Tuning an antibody against a putative acyl carrier protein

The surface this antibody Fv covers, on a putative bacterial acyl carrier protein, is mostly helical. It offers a hydrophobic patch, a serine and an arginine, bordered by acidic side chains and neighbouring loops.

Target sequence: MNAKSQPPVRETILRVLSDVVPNADTQAIKPDISFHDQIELDSIDFLRLMMSLEKELGVTIFDFDYPKLSTLKGCENYLTERATTAA

Starting antibody: VH: QVQLVQSGAEVKKPGSSVKVSCKASGGTDDNYAISWVRQAPGQGLEYLGYIALSKSFTNYNEKFKGRVTITADKSTSTAYMELSSLRSEDTAVYYCARIDIRTIADGYAMDVWGQGTMVTVSS VL: DVVMTQSPLSLPVTLGQPASISCRSSQSVLRSIGDTYLNWFQQRPGQSPRRLIYKMSNRASGVPDRFSGSGSGTDFTLKISRVEAEDVGVYYCMQSRHFPYTFGQGTKLEIK

Predicted structure:
């Protein structure tokens, strides 16, 4: 079932992802599947994604939480929660 | 102009540990990772792993898993590499080198290298 | 791990003549169209390595234009159009596509 939500968070995640991995088809990303299983994303790319999301959204992503952000949906959940509490 | 300045040469016995430091003298840099590469005398280069200075995020060459630990102190812009259970074949010059992780423009090719730290393991 | 194989391992060259160093990877190091993660480093005697070429054909800042890199598939070449005395040293290819990043064995360039 498609999430009909259009939060700025998802749009931000996809834009940042396309900057980190320019050849990724971000419109084809399935929200519940690991980025690693859908696109060519090595460990430095993932680190760059996490750091760029922190900068864009003004939040802290703890490195021990990185496994929770391995999917688009995981990123949305984590960053939505962190953005509302980090302000 | 950034420079990577490493700690001095070490002479160690087999079975001991060594910890090499690498200070980035150009300021704190969240946009870079510090790599560690070694070169045994008369031999080629071998990649050990890296750390992002601001994140304690590391990746290790599996060949050295369990013996190498890479850490960082963001407040001093310093990375450390510790190699344990030393053997004579660990005798090498150990280099730190940085990777620009802001973009893929440089392809993760190390752009600045430290001067190297000679580690000699002899009984 | 990706195995990088250089040839020749020793390369004596007459000053002013061209030099060519080959590097082969055991698997593709292409990240995307136009982005091949094959790099070249120079190590002069007694010095740390220095980046020469990144992503197959891009010269690093301060590297003379007599150095060029090229390649196709898994076969790569570093060329020096006219060797100068300062070019003495060991040259390494390195792939940065697949962790752990790996180097060729090195090619020692010497003046005859």
């Amino acid at each position: 079932m498609n999430a009909k939500s259009q939060p700025p968070v998802r749009e931000t995640i996809l834009r940042v992802l396309s900057d980190v991995v320019p050849n990724a088809d971000t419109q084809a990303i399935k929200p519940d599947i690991s980025f690693h299983d859908q696109i060519e994303l090595d460990s430095i790319d993932f680190l760059r994604l996490m750091m760029s999301l922190e900068k864009e959204l003004g939040v802290t992503i703890f490195d021990f939480d990185y496994p929770k952000l391995s999917t688009l949906k995981g990123c949305e959940n984590y960053l939505t929660e962190r953005a509302t509490t980090a302000a | 102009q950034v420079q990577l300045v490493q700690s001095g040469a070490e002479v160690k016995k087999p079975g001991s540990s060594v910890k090499v430091s690498c200070k980035a003298s150009g300021g704190t840099d969240d946009n870079y990772a510090i790599s560690w590469v070694r070169q045994a005398p008369g031999q080629g280069l071998e990649y050990l792993g890296y750390i992002a200075l601001s994140k304690s995020f590391t990746n290790y060459n599996e060949k050295f898993k369990g013996r190498v630990t890479i850490t960082a102190d963001k407040s001093t812009s310093t990375a450390y590499m510790e190699l344990s259970s030393l053997r004579s074949e660990d005798t090498a010059v150990y280099y730190c080198a940085r990777i620009d992780i802001r973009t893929i423009a440089d392809g993760y090719a190390m752009d600045v290298w430290g001067q190297g730290t000679m580690v000699t393991v002899s009984s | 791990d990706v195995v990088m194989t250089q040839s020749p391992l020793s390369l004596p060259v007459t000053l002013g003549q061209p030099a060519s160093i080959s590097c082969r990877s055991s698997q593709s190091v292409l990240r995307s169209i136009g982005d091949t993660y094959l790099n070249w480093f120079q190590q002069r005697p007694g010095q740390s390595p220095r980046r020469l070429i990144y992503k197959m054909s891009n010269r690093a800042s301060g590297v003379p234009d007599r150095f060029s890199g090229s390649g196709s598939g898994t076969d790569f070449t570093l060329k020096i159009s006219r060797v100068e005395a300062e070019d003495v040293g060991v040259y390494y290819c390195m792939q940065s596509r697949h962790f752990p990043y790996t180097f060729g064995q090195g090619t020692k360039l010497e003046i005859k």

Every structure and outcome here comes from computation rather than measurement. Antibody residues carry H: or L: for the heavy or light chain and are numbered sequentially along each, while target residues have no prefix. Each round is compared with the baseline, the best design so far.

Q: True or false: L:F99E is predicted to outperform the starting design.

A: True, by a wide margin. In CDR-L3, L:F99 has no steady partner, whereas glutamate packs against D42 and S43 and hydrogen bonds to the side chain and backbone of S43. These bonds seem to outweigh both the nearby negative charge of D42 and the loss of H:N59's bond to S43. This becomes the baseline.

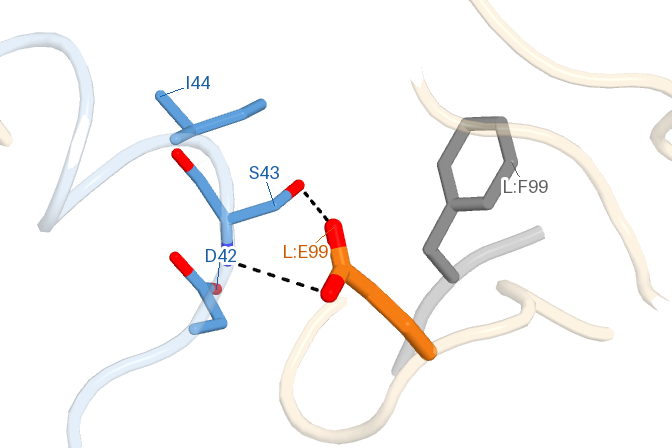
L:F99E beside D42, S43 and I44, with the old side chain gray, the new one orange and target residues blue. In every panel, a dashed line is a polar contact in that particular model; a bond that most other predictions lack is treated as absent in the text.

Q: True or false: with H:F57I and H:Y108R, predicted binding falls below the baseline's.

A: True, it falls. In CDR-H2, isoleucine keeps L47 and Y66 but loses S43. In CDR-H3, arginine forms salt bridges with D42 and D45, but replaces tyrosine's hydrogen bond to R48 with a like charge. Either cost could outweigh the new bridges.

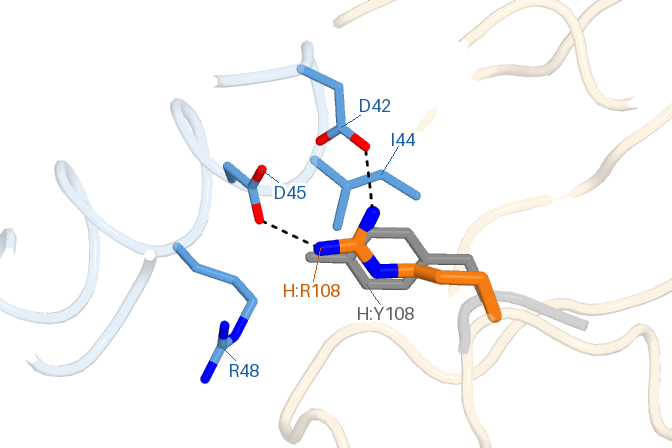
H:Y108R among D42, I44, D45 and R48.

Q: If we make H:K55Y and H:N59D, do we lose affinity?

A: Yes, predicted affinity drops sharply. H:K55, in CDR-H2, trades its salt bridge with E54 for packing against L47 and M51. H:D59 still touches S43. Both mutations make the antibody more negative, which probably suits this acidic surface poorly.

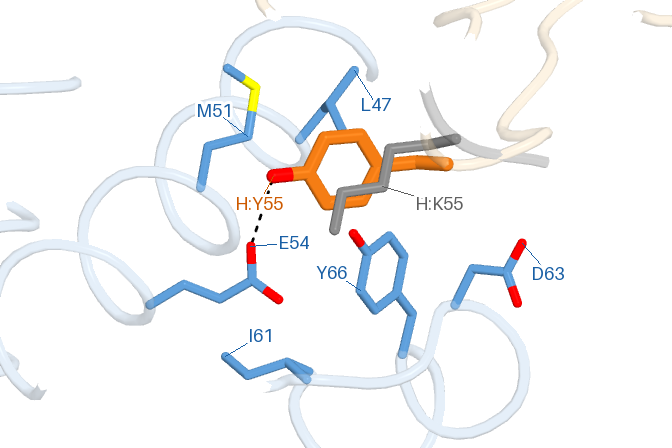
H:K55Y with L47, M51 and E54.

Q: Is H:T103K enhancing, neutral or detrimental for affinity?

A: Detrimental, in the prediction. This CDR-H3 threonine only grazes R48, and lysine finds no steady partner. H:I104 loses P22 while other contacts appear elsewhere, so the cause is unclear.

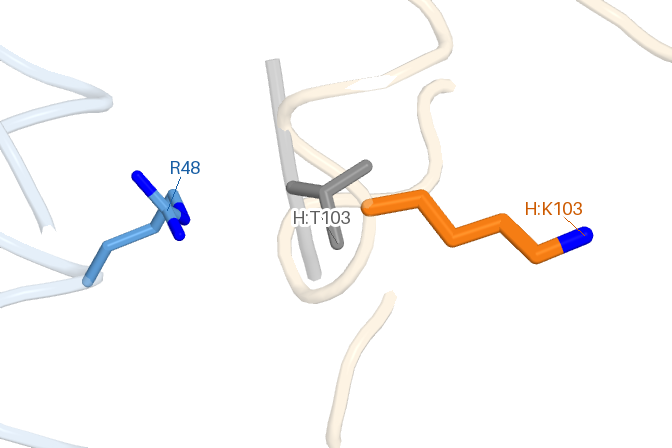
H:T103K shown with R48.

Q: Is L:S32G predicted to strengthen or weaken binding?

A: Neither, as predicted binding stays about the same. In CDR-L1, a faint contact with N23 gives way to a backbone hydrogen bond to E40. The serine side chain appears dispensable here, but the baseline stands.

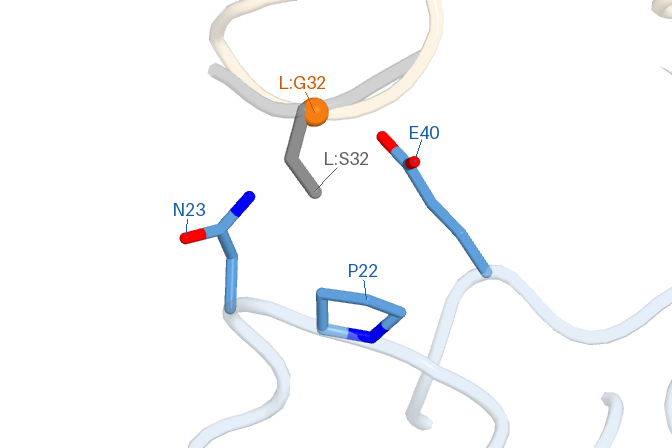
L:S32G near P22, N23 and E40.

Q: True or false: H:F57Q with L:R31H would beat the baseline.

A: False, it is predicted to fall far short. H:F57 normally rests against S43, L47 and Y66, and L:R31 forms a salt bridge with D45. The variant cannot be placed reliably, so blaming lost aromatic packing or charge pairing is an inference.

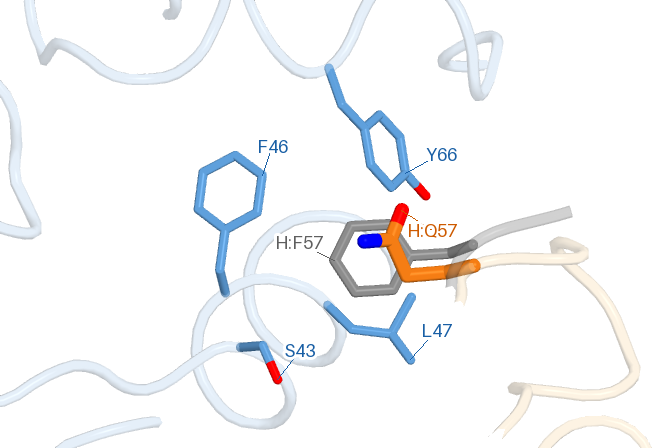
H:F57Q with S43, F46, L47 and Y66.

Q: True or false: with H:T103W, H:I104E and L:E99Q, the antibody no longer matches the baseline.

A: True, modelled binding is much weaker. The original residues brush R48, pack against P22 and hydrogen bond to S43, respectively. No trustworthy structure shows what their replacements do, and the three effects cannot be separated.

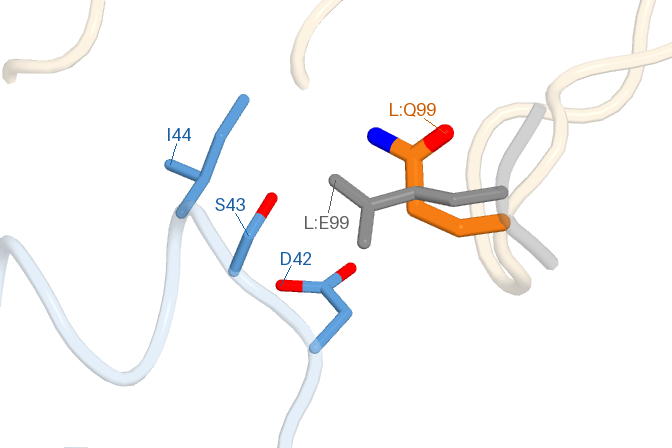
L:E99Q with D42, S43 and I44.

Q: Do H:K55R, L:I33N and L:E99F cost us affinity?

A: Yes, computed affinity falls. Arginine preserves the E54 bridge and adds packing against L47 and M51, while L:N33 loosens a contact with N23. Restoring L:F99 removes glutamate's bonds to S43, the likeliest cause given the first round.

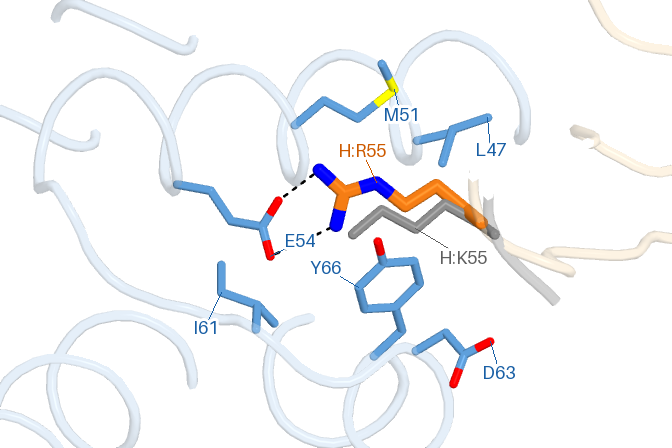
H:K55R near L47, M51 and E54.

Q: How should we classify H:F57V, H:I101W and L:E99S together: enhancing, neutral or detrimental?

A: Strongly detrimental to predicted affinity. In the baseline, H:I101 of CDR-H3 lies against I44 and L47, H:F57 also covers L47, and L:E99 holds S43. The new arrangement is uncertain, but resizing two packing residues while shortening a polar one plausibly spoils the fit.

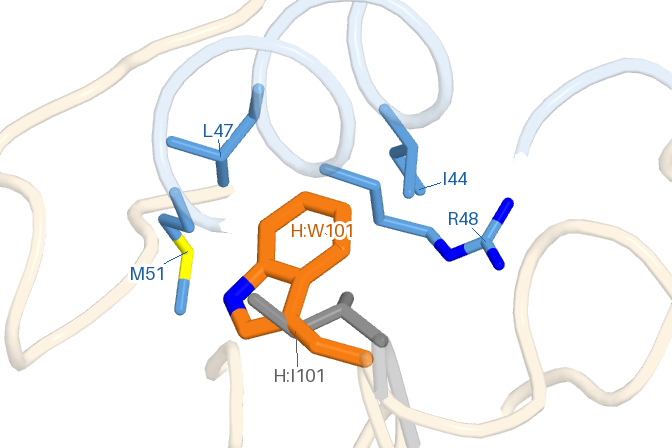
H:I101W laid onto the earlier design's pose, with I44, L47, R48 and M51.

Q: Should H:Y50L with H:S56Y strengthen or weaken binding?

A: The pair is predicted to weaken it. In CDR-H2, leucine still touches I44 but cannot make tyrosine's hydrogen bonds to S43 and the I44 backbone. H:Y56 loses both of serine's bonds to D63. Either loss could be responsible.

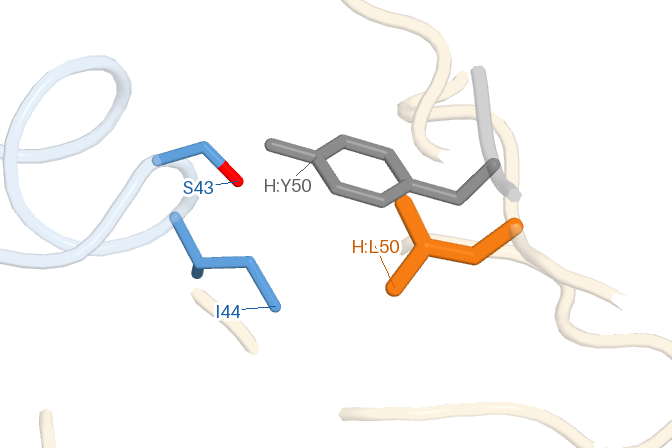
H:Y50L beside S43 and I44.

Q: True or false: a variant carrying H:K55W and H:N59H would outperform the baseline.

A: False, it is expected to underperform. Tryptophan spreads over L47, M51, E54 and Y66, and histidine keeps the contact with S43. As in the H:K55Y round, extra packing apparently fails to replace the E54 salt bridge, though both rounds also change H:N59.

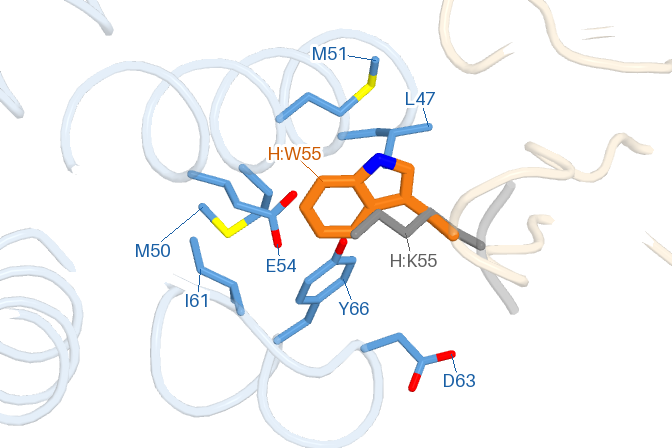
H:K55W with L47, M51, E54 and Y66.

Q: True or false: after H:Y50H, L:I33P and L:E99V, the antibody binds less well.

A: True, far less well in the prediction. Histidine retains a bond to S43 and packing against I44, but proline loses N23. Valine merely touches D42, and its side chain cannot hydrogen bond to S43, which probably contributes to the drop.

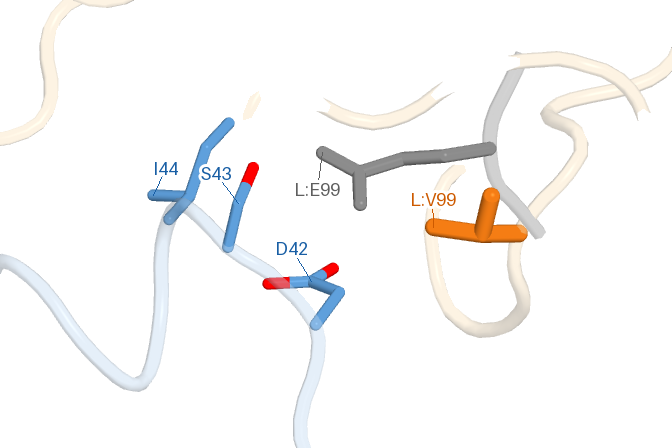
L:E99V near D42, S43 and I44.

Q: If we combine H:S56H, H:I101Q and L:E99L, does affinity suffer?

A: Yes, predicted affinity falls steeply. The replaced residues bond to D63, cover I44 and L47, and bond to S43, respectively. The new contacts cannot be assigned, although polar glutamine seems ill suited to a hydrophobic patch, as does leucine to a hydrogen bonding site.

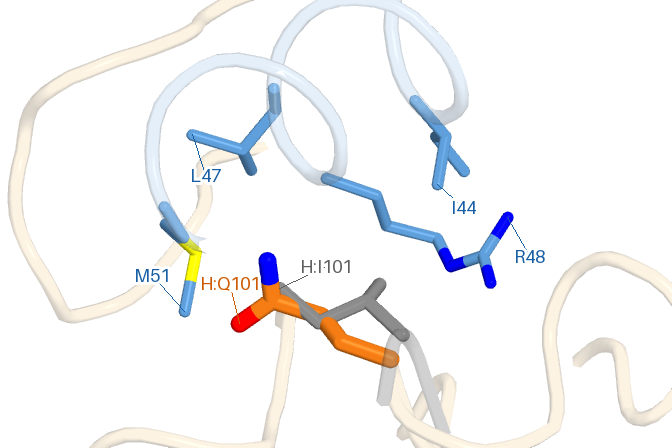
H:I101Q overlaid on the earlier design's pose, with I44, L47, R48 and M51.

Q: Are H:A52W, H:I101W and H:R102Q together enhancing, neutral or detrimental?

A: Severely detrimental to computed binding. Little H:A52 sits at the edge of L47, while H:I101 and H:R102 both hydrogen bond to R48 through their backbones. Two tryptophans may crowd this region, but there is no dependable structure to confirm it.

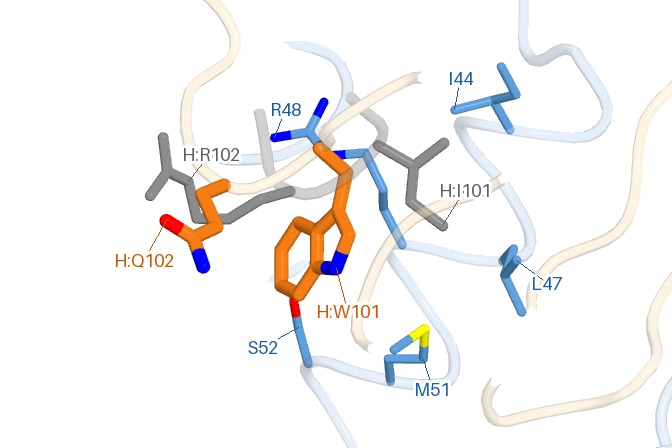
H:I101W and H:R102Q with I44, L47, R48 and M51.

Q: Are H:Y50V, H:I104D and L:I33N predicted to strengthen or weaken binding?

A: They are predicted to strengthen it. Valine gives up tyrosine's contacts with S43 and I44, aspartate leaves P22 and grazes R48, and asparagine only brushes N23. The benefit may be indirect, since L:R31 and L:S32 gain hydrogen bonds to E40, and L:Y101 gains one to D42. No single mutation can take the credit, and all three enter the baseline.

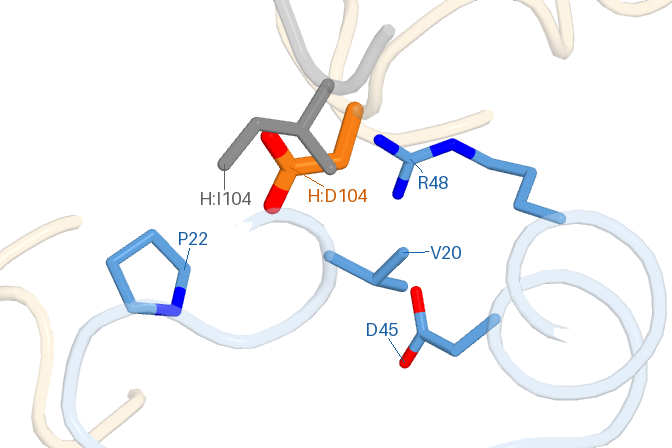
H:I104D with V20, P22, D45 and R48.

Q: True or false: adding H:A33V and H:D104I would outperform this baseline.

A: True, predicted binding improves. In CDR-H1, valine just reaches L47, where alanine has no steady contact. The restored H:I104 lightly touches D45 as well as R48. Elsewhere, L:Y101 gains packing against I44 while some heavy chain packing is lost, so the contacts offer no clear explanation. Both mutations are kept.

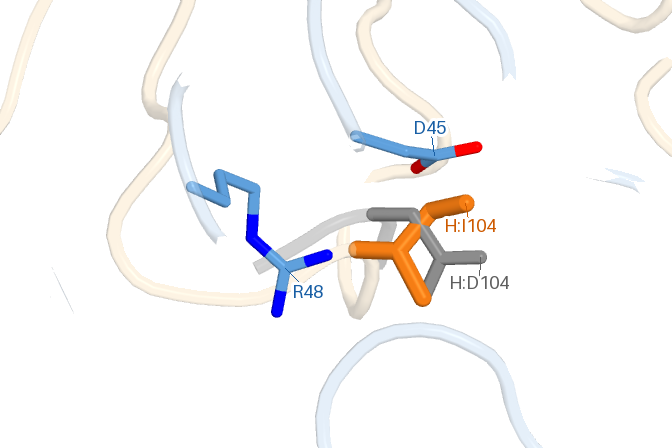
H:D104I beside D45 and R48.

This last variant is the best overall and is predicted to bind far better than the start. It carries H:A33V, H:Y50V, L:I33N and L:F99E, and its interface is modelled with confidence.

Final antibody: VH: QVQLVQSGAEVKKPGSSVKVSCKASGGTDDNYVISWVRQAPGQGLEYLGVIALSKSFTNYNEKFKGRVTITADKSTSTAYMELSSLRSEDTAVYYCARIDIRTIADGYAMDVWGQGTMVTVSS VL: DVVMTQSPLSLPVTLGQPASISCRSSQSVLRSNGDTYLNWFQQRPGQSPRRLIYKMSNRASGVPDRFSGSGSGTDFTLKISRVEAEDVGVYYCMQSRHEPYTFGQGTKLEIK

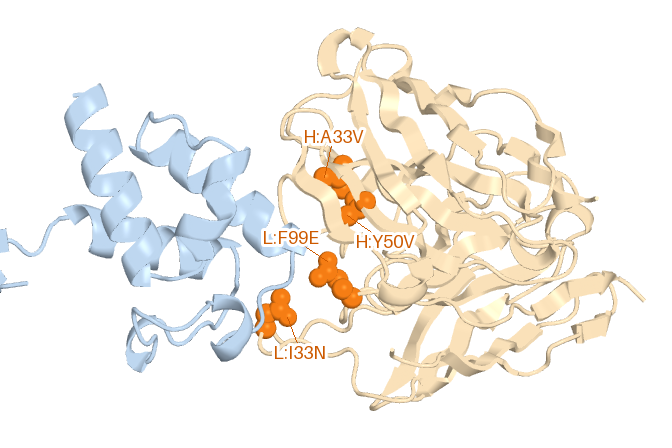
The final complex, with the target pale blue, the antibody pale orange and side chains that differ from the start as orange spheres.

For this target, the predictions most clearly favor a hydrogen bond acceptor reaching S43, supplied by L:E99. This is the only gain isolated to one mutation, and every variant replacing it fares worse.

The other preferences are inferred from contacts and combined mutations. The hydrophobic patch favors aromatic H:F57 against L47 and Y66, and medium-sized, aliphatic H:I101 against I44 and L47. H:Y108 suits the mixed charges of D45 and R48 by hydrogen bonding to both. The acidic rim favors positive partners, with H:K55 at E54, L:R31 at D42 and D45, and L:R97 at E40.

The predictions allow a small residue in place of H:Y50, at least in the final combination. They disfavor variants that put tryptophan or glutamine in place of H:I101, enlarge H:S56, swap H:Y108 for a positive charge beside R48, or trade the E54 salt bridge for aromatic bulk.